The target is a deaminase from Actinoplanes: MTPDELVRATITAAEDGMAAGEMPIGAVVEYGGEIIATAYTQDRRRQQRLVHADLLAMTDADGQLGWRPRTHPVRLAVNLEPCLMCMGAAMALRVDEVYFGLESPADGAADLGSVWNV

The starting nanobody, numbered sequentially along its chain: QVQLQESGGGLVQAGGSLRLSCAASGNISNTFARGWYRQAPGKEREFVASILSGGSLVYADSVKGRFTISRDNAKNTVYLQMNSLKPEDTAVYYCAVIILEGRTYEDLEEYWGQGTQVTVSS

Predicted starting complex, target first:
Amino acid sequence: MTPDELVRATITAAEDGMAAGEMPIGAVVEYGGEIIATAYTQDRRRQQRLVHADLLAMTDADGQLGWRPRTHPVRLAVNLEPCLMCMGAAMALRVDEVYFGLESPADGAADLGSVWNV
Amino acid sequence: QVQLQESGGGLVQAGGSLRLSCAASGNISNTFARGWYRQAPGKEREFVASILSGGSLVYADSVKGRFTISRDNAKNTVYLQMNSLKPEDTAVYYCAVIILEGRTYEDLEEYWGQGTQVTVSS
Repeated sequence: MTPDELVRATITAAEDGMAAGEMPIGAVVEYGGEIIATAYTQDRRRQQRLVHADLLAMTDADGQLGWRPRTHPVRLAVNLEPCLMCMGAAMALRVDEVYFGLESPADGAADLGSVWNV
Repeated sequence: QVQLQESGGGLVQAGGSLRLSCAASGNISNTFARGWYRQAPGKEREFVASILSGGSLVYADSVKGRFTISRDNAKNTVYLQMNSLKPEDTAVYYCAVIILEGRTYEDLEEYWGQGTQVTVSS
């Protein structure tokens, strides 16, 4: 899928999250041309600070990919720049590519792939 | 700090319409989302409608086709046009804004208005 298509899928997840009472942050993991995991943030419903959309999607993808050799890139997309925790999780999972739809307005993603805004 | 002021609530007969307004003061240049929530007596606060920073409009299923969210950036104001009102729409309506004050999730700040009462009589 294109980076634009991936980021648009995260917006759909973010809308579902907002309808469920969460902040509108969504994430997807793509493998082999298919979205294999979709999540929105769940910190309000779970009363937990770590259940970010990107971490949840990566955790789900990790369970599905398991220890088998990979034949395709693993791609993460999020509608908001991942935090340090979630970037660390992406490194641990060996995510090959990270896309995000919203750059930080302050001085955020000048050194990251922020140019792919939707 | 950001302050939000709702207006436009009141008493209306079923089938009627109201337009709520939410004026923002302070710096909202980094708005991530703006929207409306409501809370009926004895119930939890529930989502009604929102505008995301990219322009996407989100509605709760219970209000789709009846409510319309819009904004006027020149006035720093968000509106909720409520048509075909039902008694079950009776609630205190709150506006909220989510502002990104940094780079990531931990830098999101949520600001709330005081609420405005909407009462729909049968």

All structures and changes in binding described here are computed predictions, unconfirmed by experiment.

With S50E+L100K, the modelled interface deteriorates sharply. In the starting binder, Ser50 in CDR2 rests against target Met18, and Leu100 in CDR3 against target Leu80. Charges probably suit these hydrophobic partners poorly, but the variant has no reliable pose from which to judge.

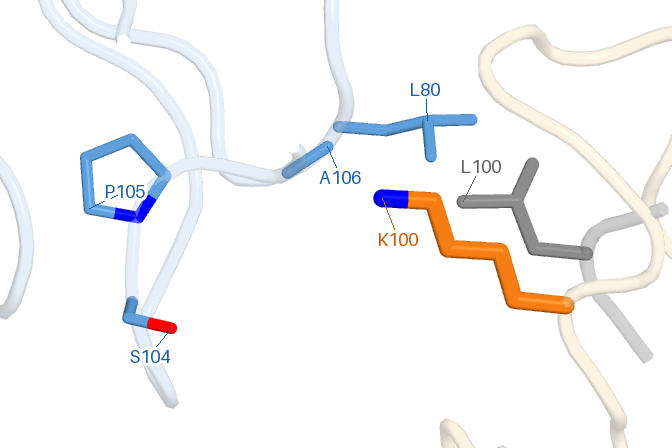
L100K near target Leu80 and Pro105, with the old side chain gray, the new one orange and target residues blue. Dashes in these pictures mark polar contacts in a single prediction; some don't hold up in repeat predictions, and the text doesn't count them.

Y105R improves the modelled interface and becomes the running best. Like the tyrosine, this CDR3 arginine lies against target Ile25 and His52. It turns a hydrogen bond with target Asp43 into a salt bridge and now hydrogen-bonds to target Thr41, so better polar pairing likely explains the gain.

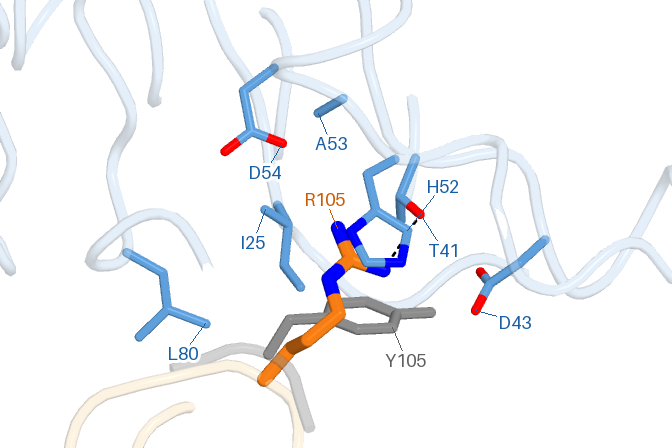
Y105R among target Ile25, Thr41, Asp43 and His52.

F32W+T104R leaves the modelled interface about the same and is not kept. In CDR1, Trp32 hydrogen-bonds to the target's Pro24 backbone and reaches Asn79, but gives up Ile25 and Leu102. In CDR3, Arg104 trades contact with target Cys83 for a salt bridge to Glu81. Gains and losses may cancel.

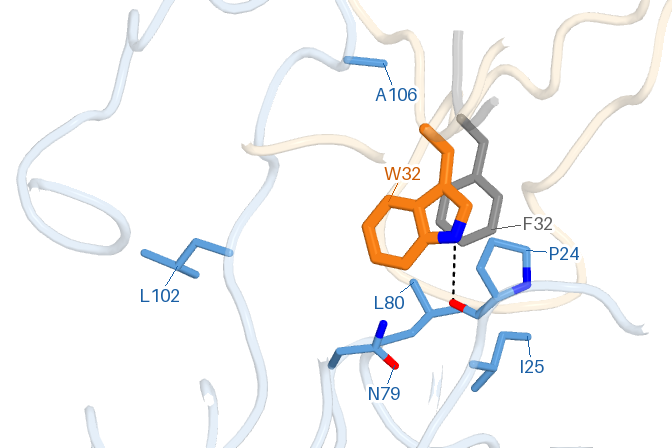
F32W beside target Pro24, Asn79 and Leu80.

Under L108R+E110Y, the modelled interface deteriorates greatly. CDR3's Leu108 covers target Met23 and Leu80, whereas arginine finds no stable partner. Binder Tyr110 touches target Met23 but cannot replace the glutamate's salt bridge to target Arg44. The binder shifts, and either loss could be responsible.

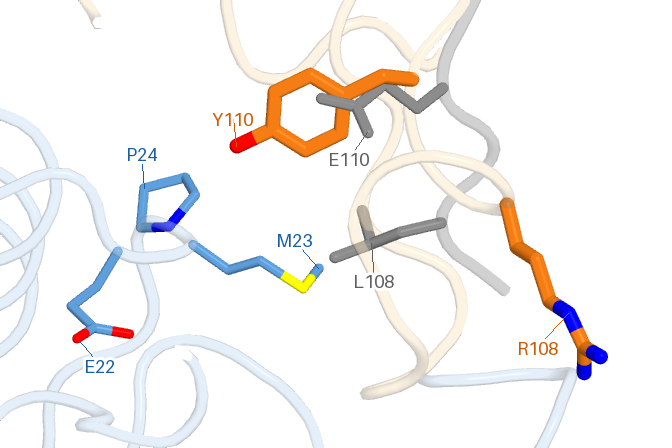
L108R+E110Y near target Glu22, Met23 and Pro24, with the old binder overlaid on the new pose.

S53K makes no appreciable difference to the modelled interface and is dropped. Ser53 in CDR2 only grazes the target, while lysine reaches target Leu102 and forms a salt bridge with Glu103. The cost of stripping water from the charges may offset their pairing.

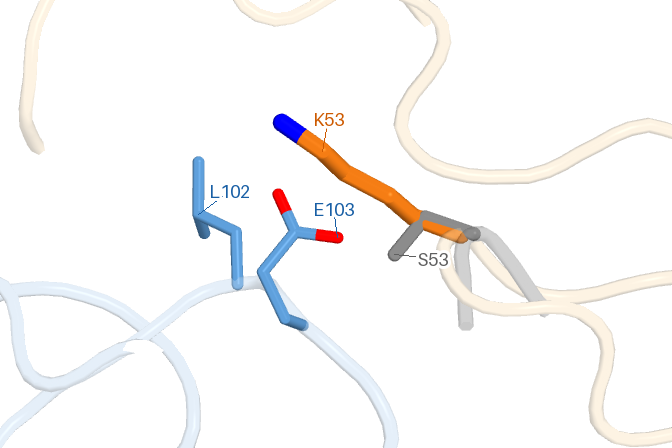
S53K beside target Leu102 and Glu103.

With I98Y, the modelled interface deteriorates. This CDR3 position extends its contact from target Met23 to Met18 and Pro24, but binder Phe32 loses target Ile25 and Leu102. The tyrosine may gain its contacts at the expense of neighbouring ones.

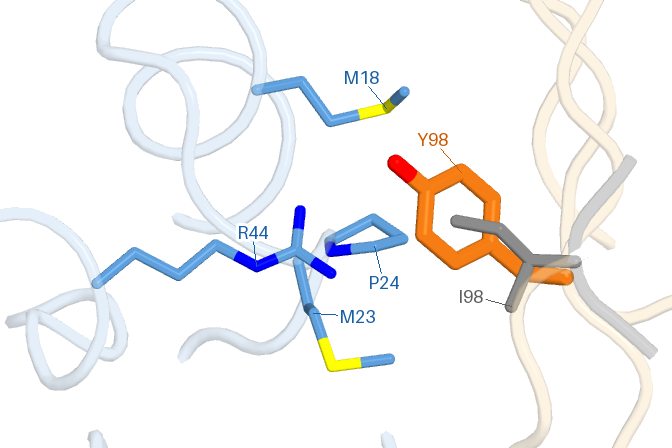
I98Y among target Met18, Met23 and Pro24.

L52F+R105K causes the modelled interface to deteriorate. Phe52 in CDR2 meets target Pro24 as leucine does. Binder Lys105 keeps the salt bridge to target Asp43 but lacks the hydrogen bond to Thr41, and binder Ser56 loses its bond to target Glu15. Arginine's broader charged group may fit better, though neither edit is isolated.

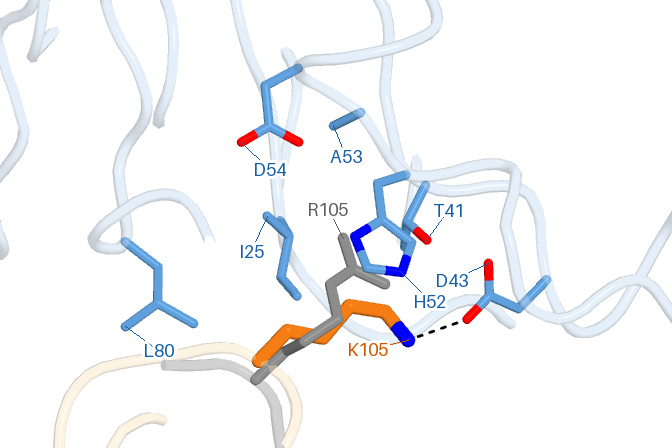
R105K among target Ile25, Thr41, Asp43 and His52.

With S53Y+I98W, the modelled interface improves, and both edits join the running best. Binder Tyr53 lies along the target loop from Leu102 to Pro105, hydrogen-bonding to its Glu103 backbone. Binder Trp98 exchanges target Met23 for Met18 and Pro24. The binder's Ala33 joins that patch, and its framework Tyr37 bonds to the Met18 backbone. Broader aromatic coverage plausibly helps, but the credit cannot be divided.

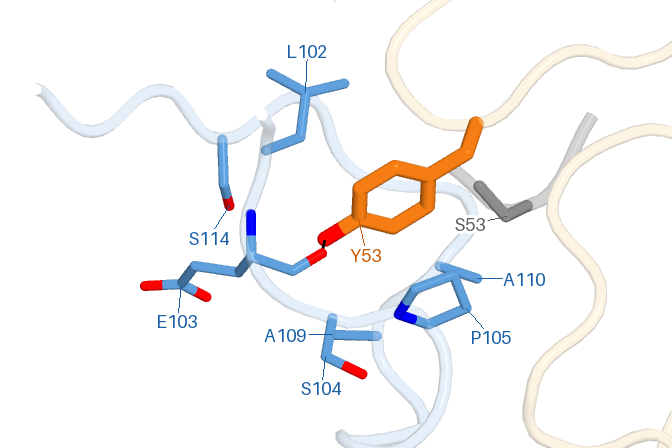
S53Y along target Leu102, Glu103, Ser104 and Pro105.

Y53Q+T104V makes the modelled interface deteriorate sharply. Binder Gln53 hydrogen-bonds to target Asn79 but gives up much of the ring's loop coverage, while binder Val104 keeps target Glu81 and adds Cys83. The binder's Ala33 and Tyr37 also let go of target Met18. The new bonds apparently do not repay these losses.

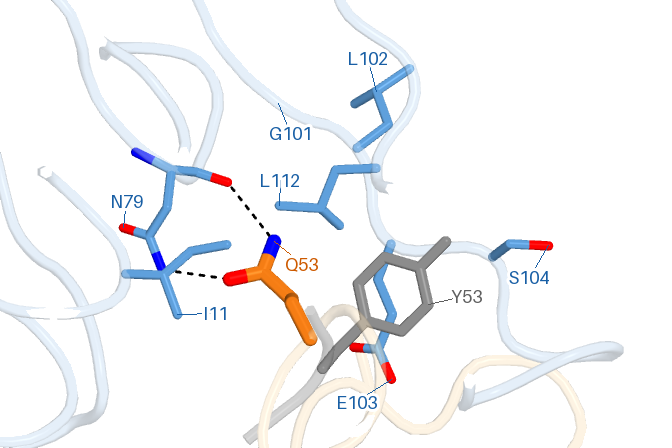
Y53Q near target Asn79, Leu102 and Glu103.

After A33G+S50P, the modelled interface deteriorates. Glycine removes the CDR1 methyl group that touches target Met18 and Pro24. Binder Pro50 retains Met18 and adds target Glu15. Lost packing or the altered backbone preferences of either residue could be the cause.

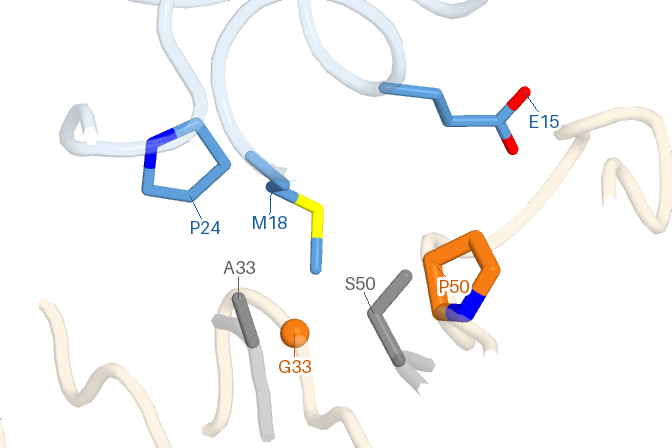
A33G+S50P beside target Glu15, Met18 and Pro24.

N30P+S50Y brings a large deterioration in the modelled interface. CDR1 position 30 has no lasting target contact before or after. Binder Tyr50 still meets target Met18, but the pose moves and binder Ala33 leaves target Met18 and Pro24. Crowding by the ring is plausible, although proline could also reshape CDR1.

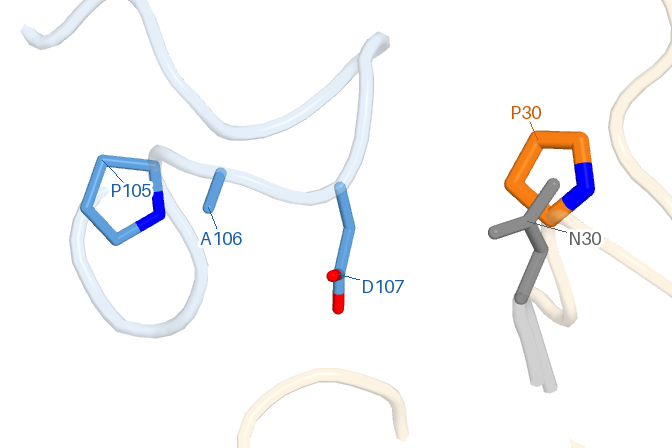
N30P near target Pro105, Ala106 and Asp107.

With R34D+R103T, the modelled interface is essentially unchanged, and the running best stands. CDR1 position 34 only brushes target Met18 with either charge. In CDR3, Thr103 gives up the arginine's salt bridge to target Glu81, suggesting that this pairing is dispensable.

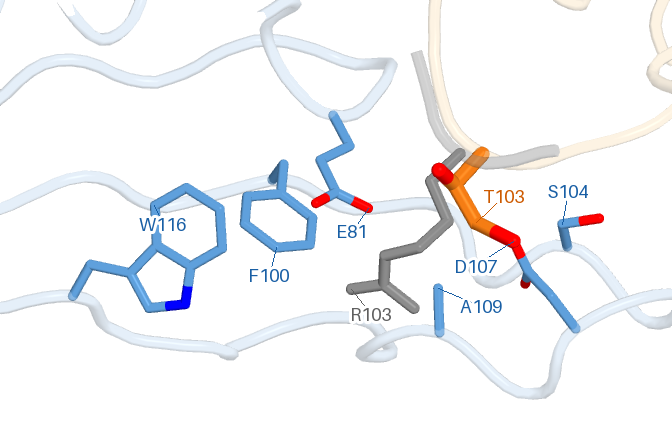
R103T near target Glu81, Ser104 and Asp107.

For F32Y+S50T, the modelled interface deteriorates severely. Binder Tyr32 adds hydrogen bonds to target Asn79 and the Pro24 backbone, and binder Thr50 stays on target Met18. However, the binder moves, and its Ala33 and Tyr37 lose their hold around Met18. Either the added hydroxyl or the added methyl may disturb a close fit.

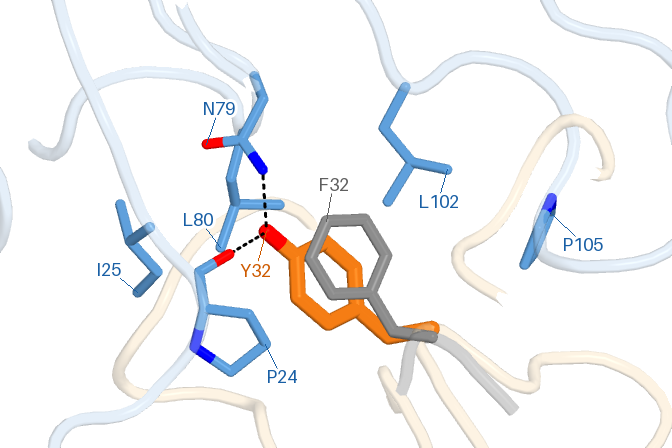
F32Y among target Pro24, Asn79, Leu80 and Leu102.

V58S+E106Y improves the modelled interface and is carried forward as the running best. Ser58 in CDR2 keeps the valine's contact with target Glu15, offering it a more polar neighbour. Tyr106 in CDR3 settles against target Cys83, which the glutamate hardly reaches. Elsewhere, binder Tyr53 now bonds to the target's Asn79 backbone, and binder Leu52 reaches target Ile11. Either edit could drive the gain.

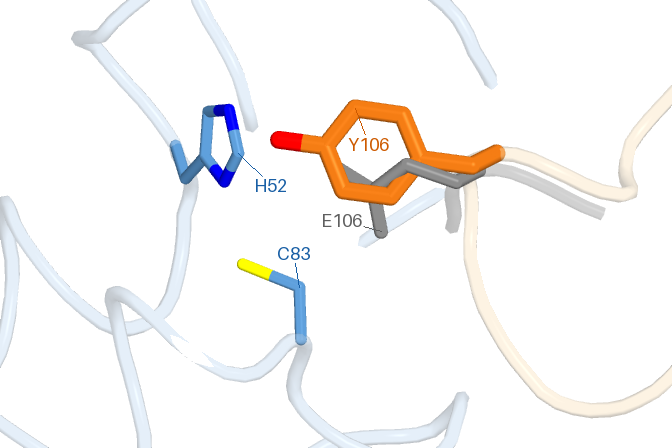
E106Y beside target His52 and Cys83.

With Y53E+T104P, the modelled interface deteriorates greatly. Binder Glu53 loses the tyrosine's hold on target Asn79 and finds no steady replacement. Binder Pro104 leaves target Glu81, as does neighbouring Arg103, and the pose changes. Disturbing CDR2 and CDR3 together may explain the size of the loss.

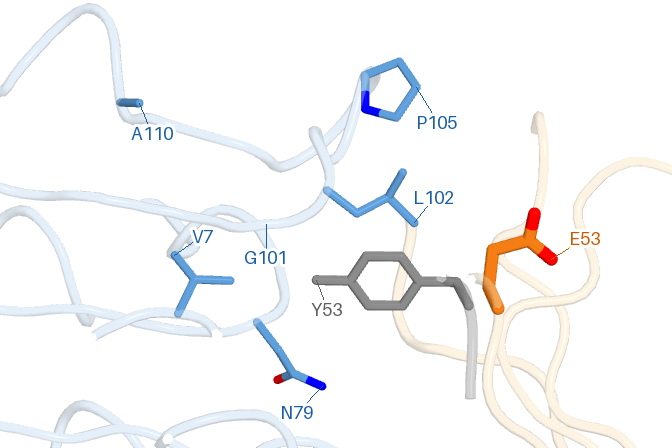
Y53E near target Asn79, Gly101 and Leu102.

S56A+R103Y leads the modelled interface to deteriorate. Alanine removes the CDR2 hydroxyl that bonds to target Glu15, binder Tyr103 forfeits the salt bridge to target Glu81, and binder Tyr53 leaves target Asn79. Since that bridge appears dispensable in R34D+R103T, the missing hydroxyl or the new ring's bulk is the likelier cause.

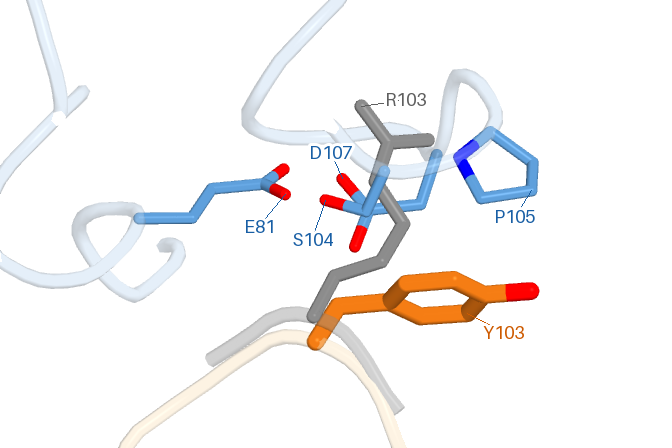
R103Y near target Glu81, Pro105 and Asp107.

Under G54L, the modelled interface holds about level, and the edit is not adopted. The CDR2 glycine makes only glancing contact, whereas leucine reaches target Arg8 and Ile11. Binder Tyr53 meanwhile loses target Asn79, which may cancel the benefit.

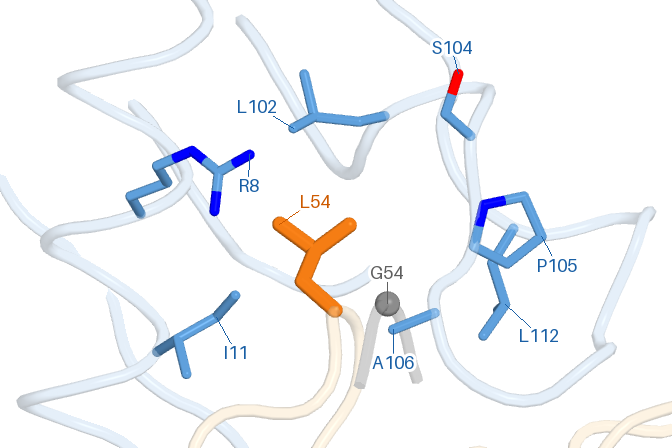
G54L near target Arg8, Ile11 and Leu112.

With R103T+R105P, the modelled interface deteriorates sharply. Binder Thr103 hydrogen-bonds to target Glu81 in place of the salt bridge. Binder Pro105 touches target Ile25 and Leu80 but loses Thr41, Asp43 and His52. As R103T is tolerated alongside R34D, the proline is the probable cause.

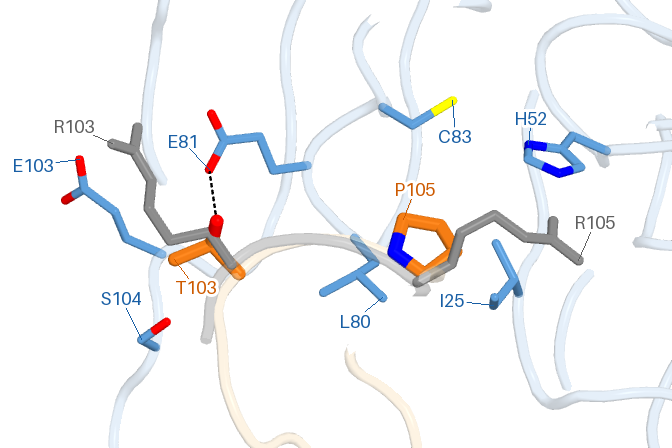
R103T+R105P among target Ile25, His52, Leu80 and Glu81.

The best design overall carries S53Y+V58S+I98W+Y105R+E106Y, and its confidently modelled interface is greatly improved over the start: QVQLQESGGGLVQAGGSLRLSCAASGNISNTFARGWYRQAPGKEREFVASILYGGSLSYADSVKGRFTISRDNAKNTVYLQMNSLKPEDTAVYYCAVWILEGRTRYDLEEYWGQGTQVTVSS

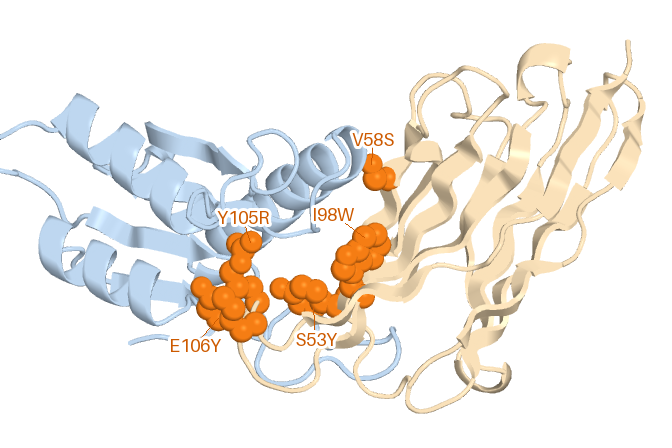
The whole final complex, with the target pale blue, the binder pale orange and side chains that differ from the start as orange spheres.

Against this target, the predictions most clearly favor arginine at binder position 105, where it lies along target Ile25 and His52 and bonds to Thr41 and Asp43. They also favor hydrophobic cover for the target's Met18, Pro24, Ile25 and Leu80, supplied by the binder's Phe32, Ala33, Phe47, Trp98, Leu100 and Leu108. Tyrosines at binder positions 53 and 106 meet target Asn79 and Cys83, though the first is beneficial only as tested with Trp98, and the second with Ser58. The best design also keeps small polar side chains, Ser56 and Ser58, beside target Glu15, and acidic Glu110 opposite target Arg44.

The predictions favor leaving binder Ser50 alone, since every variant replacing it deteriorates, although each carries a second edit. With the same caveat, they argue against charges facing the hydrophobic patch and against proline at binder positions 104 and 105. An extra hydrogen bond or salt bridge is no assurance of better predicted binding, especially when the packing around target Met18 and Pro24 is disturbed.